The target is the protein component of ribonuclease P, the enzyme that trims precursor tRNAs, from a bacterium of the Bacteroidota/Chlorobiota group. Its binding site is a largely hydrophobic sheet and a neighbouring helix, bordered by exposed strand edges and many basic residues.

Target sequence: MKQYGLSAAERIKRKKDFELVYNKGYVLISPSKKLKAIYYAESQAEDPGVKTAYAVARKSGKAVWRNRIKRLMRESYRLNKSILTEPCNENKIKLLLVFASHTMNQTRNKKVKLNEVMPEVVELMKKVKDRLELK

Starting 80-residue minibinder: EEEIFKLSELDPEEKKILFLALAFLLYASASSSSSSSSSGDWDFEFDGNGSGSPEGSSVSEEEAEEILAELEEMFDELNQ

Structure prediction before any mutation:
Amino acid sequence: MKQYGLSAAERIKRKKDFELVYNKGYVLISPSKKLKAIYYAESQAEDPGVKTAYAVARKSGKAVWRNRIKRLMRESYRLNKSILTEPCNENKIKLLLVFASHTMNQTRNKKVKLNEVMPEVVELMKKVKDRLELK
Amino acid sequence: EEEIFKLSELDPEEKKILFLALAFLLYASASSSSSSSSSGDWDFEFDGNGSGSPEGSSVSEEEAEEILAELEEMFDELNQ
């Protein structure tokens, strides 16, 4: 039995926040169309920085393949995260960022390596940085 | 060709799943927690560690699923 659900006041506050994400979220597709980035940003944030998630459609491949894609995207971000973390912190931006598969799937991309995924992730990160007008 | 879209312009199934991922990150940021979970037709991995702080508390997989279910209800209200 779960007794820790959100209170009515917390649900109202969260609903307003979620309306902002719903209306102000954006999607960028990588040039190769293999991956996409979904993001939402707040300026003048009390807790600036970047929080990330990695999403892969279940229909894109078997579980081992999907877990590898998530891992490759995560490592690509982690190895390059300063592209976004430094400017977001300096400019007091809270950035929520999701990397997701777009056209990449097991049939078309059976053997995937870091050197194939990282350029896609980095390009998406640079485009997000540009859209946020961060230097 | 178009490289940027509003989240609201995605097809309904993809919009819902990607909205849930973003909304979870927003919630986790406010709760100072991070976790991993999966839901629906998509696998998610959430990495809330933007600060570099040690993980002091985390959302269990079961707790994350309950939060995602509540967010799904909110999405349905917004999308009506």
């Amino acid at each position: 039995m779960k007794q820790y659900g959100l209170s009515a006041a917390e649900r109202i506050k969260r609903k307003k926040d979620f309306e902002l994400v719903y209306n102000k979220g954006y999607v960028l597709i990588s040039p190769s169309k293999k991956l996409k980035a979904i993001y939402y940003a707040e300026s003048q944030a009390e807790d600036p920085g970047v929080k990330t998630a990695y999403a892969v459609a279940r229909k894109s491949g078997k579980a081992v393949w999907r877990n590898r894609i998530k891992r490759l995207m995560r490592e690509s971000y982690r190895l390059n995260k300063s592209i976004l973390t430094e400017p977001c912190n300096e400019n007091k931006i809270k950035l929520l960022l999701v990397f997701a598969s777009h056209t990449m799937n097991q049939t078309r991309n059976k053997k995937v390596k870091l050197n194939e995924v990282m350029p896609e992730v980095v390009e998406l990160m640079k485009k997000v940085k540009d859209r946020l007008e961060l230097k | 060709e178009e490289e940027i879209f509003k989240l609201s312009e995605l097809d309904p199934e993809e919009k819902k799943i990607l909205f849930l991922a973003l909304a979870f990150l927003l919630y986790a940021s406010a709760s100072s927690s991070s976790s991993s979970s999966s839901s629906g037709d998509w696998d998610f991995e959430f990495d809330g560690n933007g600060s570099g702080s040690p993980e002091g508390s985390s959302v269990s997989e079961e707790e994350a699923e309950e939060i995602l279910a509540e967010l799904e209800e909110m999405f349905d209200e917004l999308n009506q």

All structures and effects on binding here are computed, not measured.

## Variant 1: F19->V

Problem: Binder F19, in the first helix, packs against target F18, V21 and Y22. Would F19->V be considered an affinity-maturing change?

Solution: No, predicted affinity stays flat, and the starting design remains the running best. Valine loses V21 but still reaches target F18 and Y22, so a smaller hydrophobic group seems sufficient.

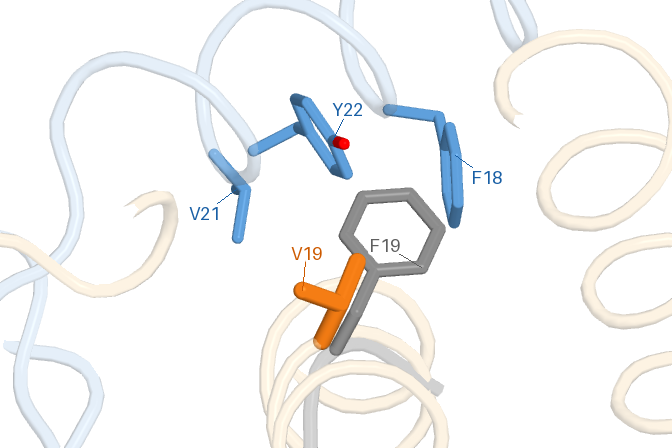
F19->V beside target F18, V21 and Y22, with the old side chain gray, the new one orange and target residues blue. Each close-up shows one of several predicted models, with close polar atoms joined by dashes; the text goes by what most predictions agree on, which may be fewer bonds.

## Variant 2: S31->N

Problem: Binder S31, in the first helix, has no steady target contact. What is the expected effect of S31->N on binding?

Solution: It is expected to enhance binding and joins the running best. Asparagine makes no steady contact either. Binder L22 gains target Y40 while binder L10 loses target V27, but these shifts do not clearly explain the gain.

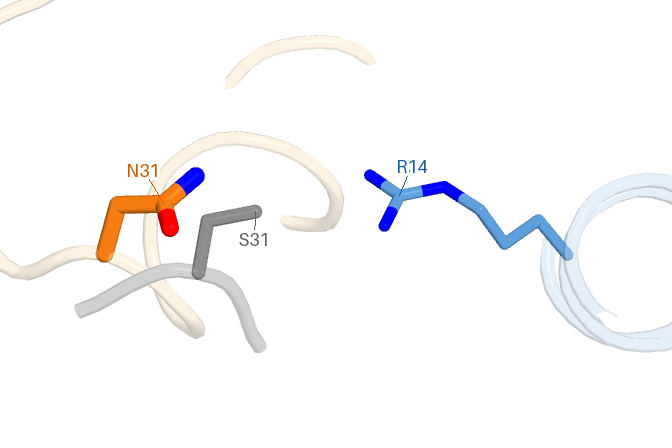
S31->N with target R14.

## Variant 3: F5->Y

Problem: In the running best, binder F5, on the first strand, only grazes target G25 and Y26. Does F5->Y render the binder less effective?

Solution: No, it is predicted to be about equally effective, so F5 stays. Tyrosine packs against target I29 and forms a backbone hydrogen bond with V27, as phenylalanine does in the starting design. The hydroxyl apparently adds little.

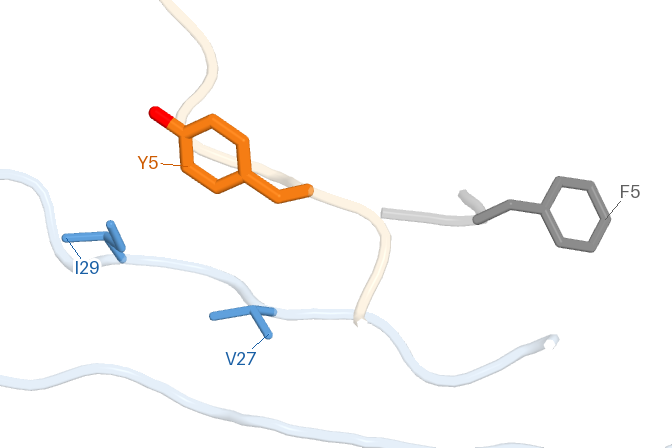
F5->Y with target V27 and I29, the old binder overlaid on the new pose.

## Variant 4: M74->I

Problem: Binder M74, in the second helix, rests against target K15 and F18. Is M74->I an upgrade for binding?

Solution: No, it is a predicted sideways move and is not kept. Isoleucine touches only target F18, suggesting that covering this ring matters more than reaching K15.

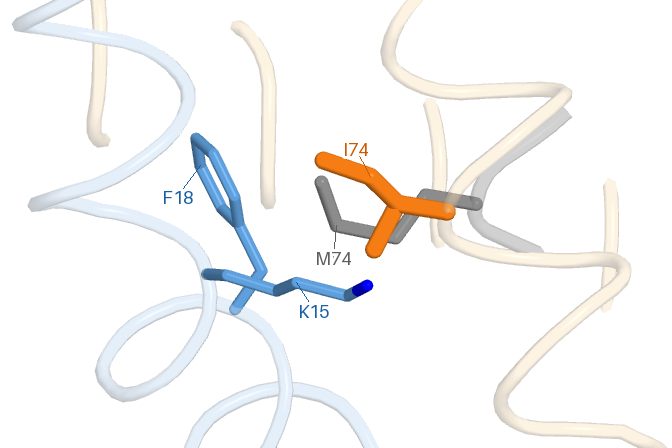
M74->I with target K15 and F18.

## Variant 5: F5->W

Problem: Binder F5 lightly brushes target G25 and Y26. Would F5->W mature affinity?

Solution: No, computed affinity stays flat, and F5 remains. Tryptophan pairs its backbone with target V27 and packs against I29, as tyrosine does. This edge appears to accommodate a larger ring without rewarding it.

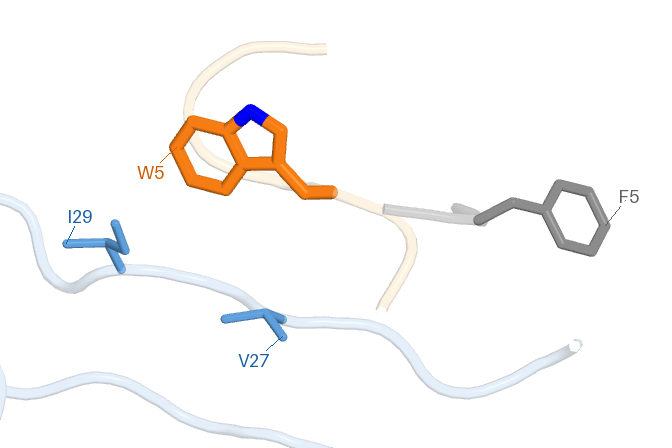
F5->W with target V27 and I29, the old binder overlaid on the new pose.

## Variant 6: E3->R

Problem: Binder E3, just before the first strand, skims target V27 and L28. How is E3->R expected to affect binding?

Solution: It is expected to have little effect, so E3 stays. Arginine forms a backbone hydrogen bond with target I29 and packs against I29 and K33. Repulsion from the positive K33 may offset that packing.

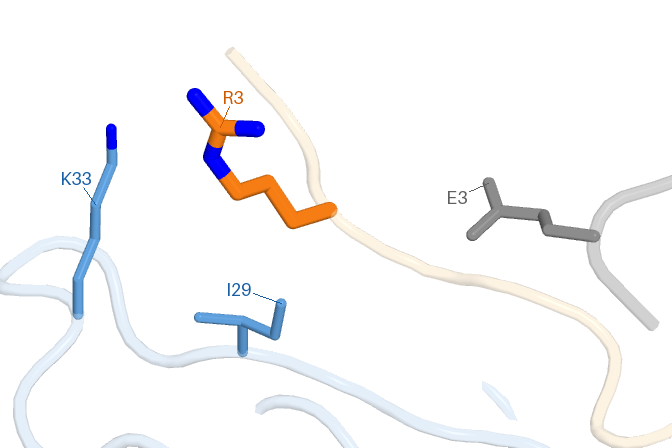
E3->R with target I29 and K33, the old binder overlaid on the new pose.

## Variant 7: L18->K

Problem: Binder L18, in the first helix, packs against I38 on the target's sheet. Does L18->K make the binder less effective?

Solution: Yes, it is predicted to be far less effective and is discarded. No reliable bound arrangement emerges. A long, positive side chain probably fits poorly between the helix and the sheet, close to target K36.

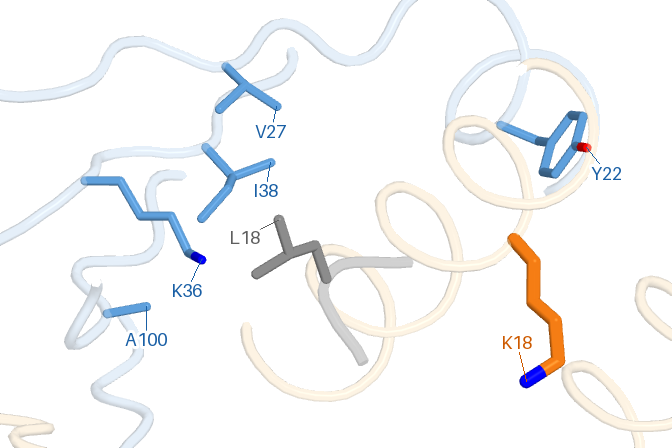
L18->K overlaid on the earlier design's pose, with target Y22, V27, K36, I38 and A100.

## Variant 8: L22->F

Problem: Binder L22, in the first helix, nestles among target V21, I38, Y39, Y40, L96 and V98. Is L22->F an upgrade over the running best?

Solution: No, it is a large predicted downgrade, and L22 stays. The complex cannot be modelled with confidence. The pocket likely fits leucine too snugly to accept a rigid, bulkier ring.

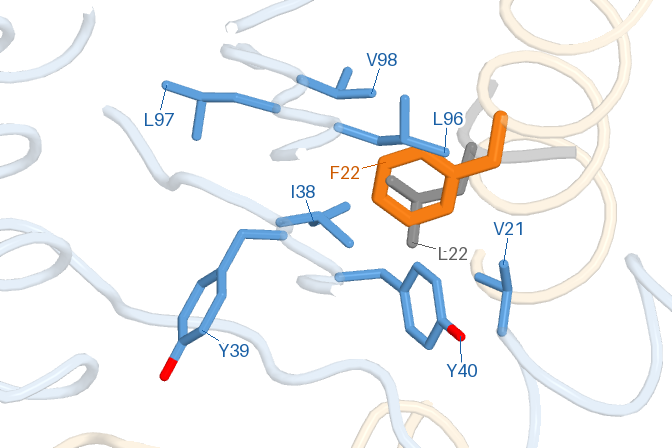
L22->F among target V21, I38, Y39, Y40, L96, L97 and V98.

## Variant 9: K15->R

Problem: Binder K15, in the first helix, lies against target Y22. Would K15->R count as affinity-maturing?

Solution: No, modelled affinity stays flat, so lysine remains. Arginine packs against the same tyrosine, and either long, basic side chain seems able to cover the ring.

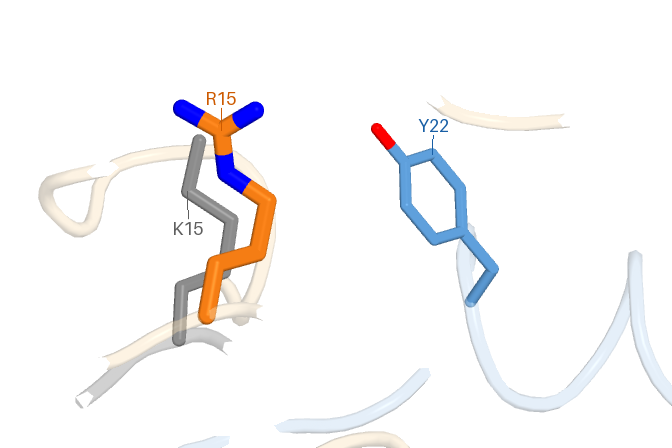
K15->R with target Y22.

## Variant 10: F5->R

Problem: Binder F5 makes only glancing contact with target G25 and Y26. What effect on binding is expected from F5->R?

Solution: It is expected to diminish binding and is dropped. Arginine forms the backbone hydrogen bond with target V27 but lacks the I29 packing seen with tyrosine and tryptophan. An uncharged ring probably suits this hydrophobic edge better.

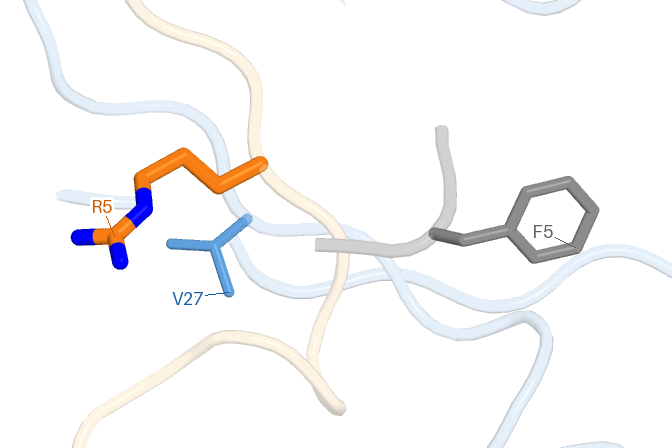
F5->R with target V27, the old binder overlaid on the new pose.

## Variant 11: L18->S

Problem: Binder L18 sits against target I38. Does L18->S render the binder less effective?

Solution: No, it is predicted to be far more effective and enters the running best. Serine still touches I38. Binder I4, Y27 and E70 gain contact with target Y39, L6 and G5 respectively, while binder L22 loses target V98. Given the lysine result, space here may be tight, with a small side chain letting the binder settle better.

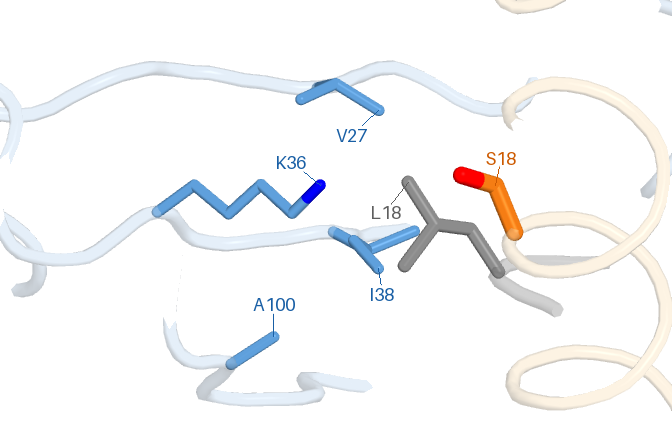
L18->S with target V27, K36, I38 and A100.

## Variant 12: E73->N

Problem: Binder E73, in the second helix, just brushes target R11. Is E73->N an upgrade for binding?

Solution: No, the prediction is a sideways move, and E73 stays. Asparagine has no steady contact, but binder E63 and E66 form salt bridges with R11, perhaps making up for the lost charge.

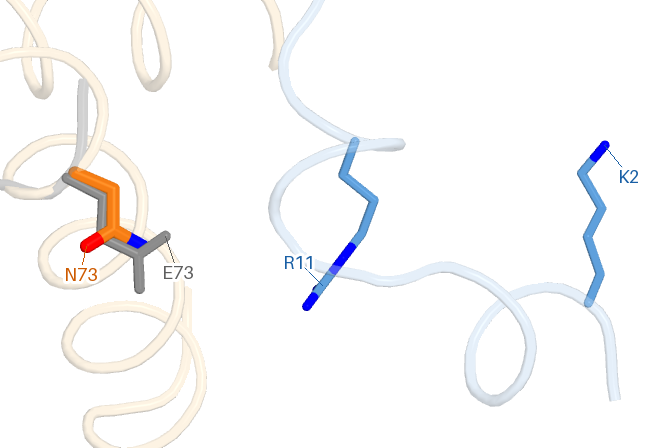
E73->N with target K2 and R11.

## Variant 13: L26->G

Problem: Binder L26, in the first helix, packs against target D17, F18 and L96. Would L26->G be an affinity-maturing change?

Solution: No, it sharply erodes predicted affinity and is discarded. No dependable binding pose is found. Glycine likely leaves a cavity between the target's helix and sheet, and may also loosen the binder's helix.

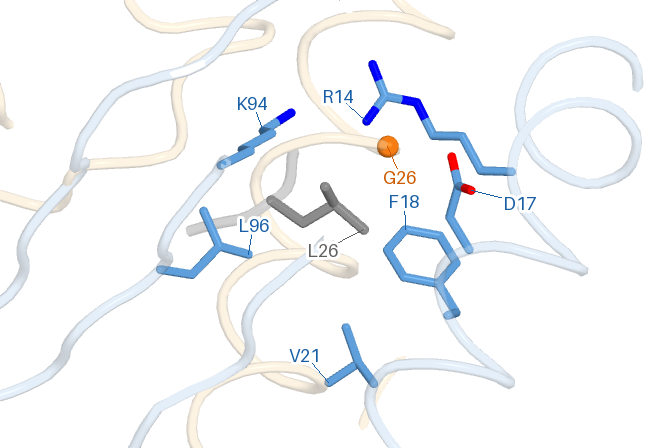
L26->G overlaid on the earlier design's pose, with target R14, D17, F18, V21, K94 and L96.

## Variant 14: S39->Y

Problem: Binder S39, on the second strand, makes no lasting target contact. What is the expected effect of S39->Y?

Solution: It is expected to enhance binding and joins the running best. Tyrosine has no steady contact either, and hydrogen bonds from binder S29 and N49 to target K94 and K51 disappear. The contacts do not explain the gain, though tyrosine's preference for strands might steady the binder.

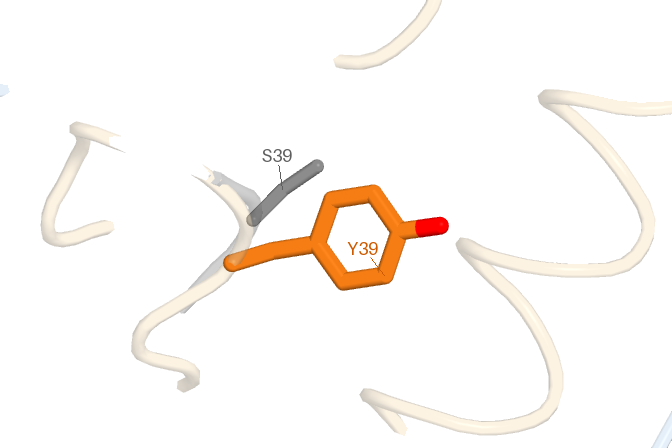
S39->Y, with no target residue close enough to draw.

## Variant 15: A30->V

Problem: Binder A30, in the first helix, grazes target R14. Does A30->V make the binder less effective?

Solution: No, it is predicted to be about as effective, so A30 stays. Valine packs against R14, and binder S29 regains its hydrogen bond to target K94. These contacts may be too peripheral to matter much.

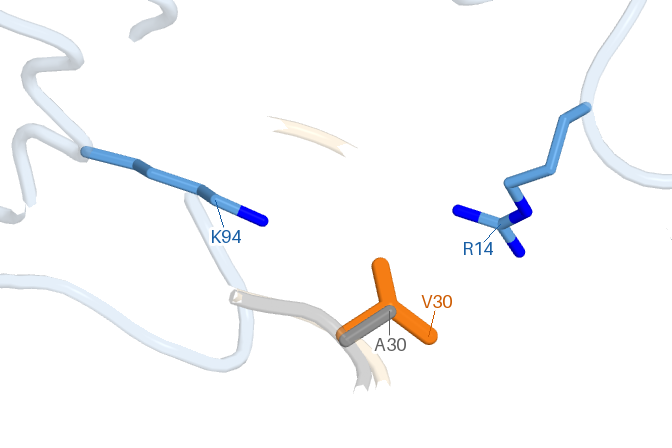
A30->V with target R14 and K94.

## Variant 16: E70->Q

Problem: Binder E70, in the second helix, packs against target G5 and L6, hydrogen-bonds to the L6 backbone and forms a salt bridge with R11. Is E70->Q an upgrade over the running best?

Solution: No, it is a computed sideways move and is not kept. Glutamine retains the G5 contact and the hydrogen bond but loses the L6 packing and the salt bridge, suggesting the charge is dispensable.

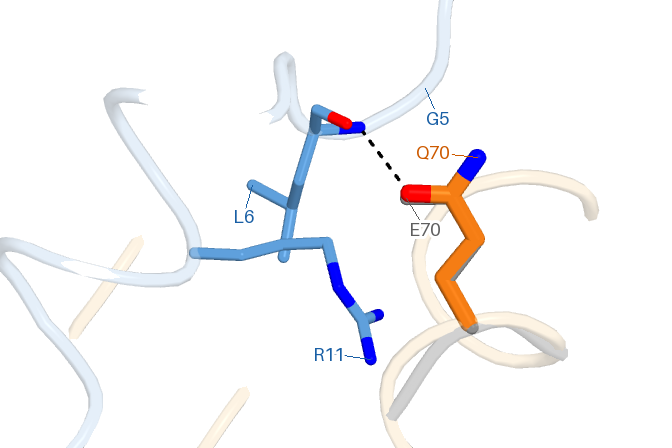
E70->Q with target G5, L6 and R11.

## What this target wants

The overall best design carries S31->N, L18->S and S39->Y. Its predicted binding is far better than the start's, with a confidently modelled interface.

Final sequence: EEEIFKLSELDPEEKKISFLALAFLLYASANSSSSSSSYGDWDFEFDGNGSGSPEGSSVSEEEAEEILAELEEMFDELNQ

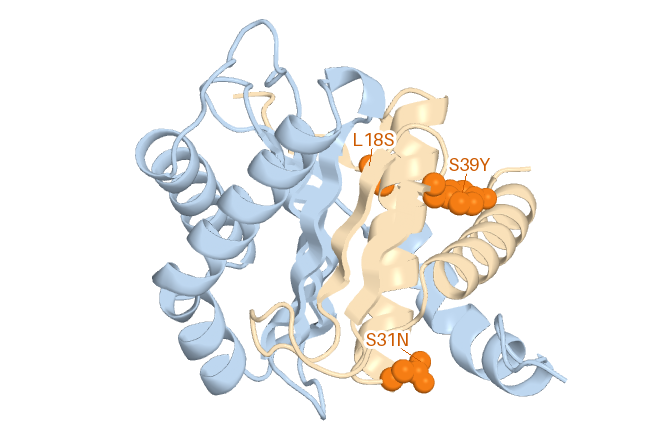
The final complex, with the target pale blue, the binder pale orange and the changed side chains as orange spheres.

The predictions favor a closely fitted hydrophobic helix: leucine at binder positions 22 and 26, and a small serine at 18 facing target I38. Binder positions 19 and 74 cover target F18 and tolerate alternative hydrophobic residues, while lysine or arginine at 15 lies against target Y22.

Backbone pairing holds both flanks, joining binder residues 3–7 to target G25–I29 and binder residues 41–47 to target T52–R58. Position 5 favors an aromatic ring. Binder E14, D43 and E45 form salt bridges with target K36, R66 and R74, though their importance is untested. Binder N31 and Y39 are favored without steady target contact.

The predictions argue against a ring at binder position 22, glycine at 26, lysine at 18 and arginine at 5.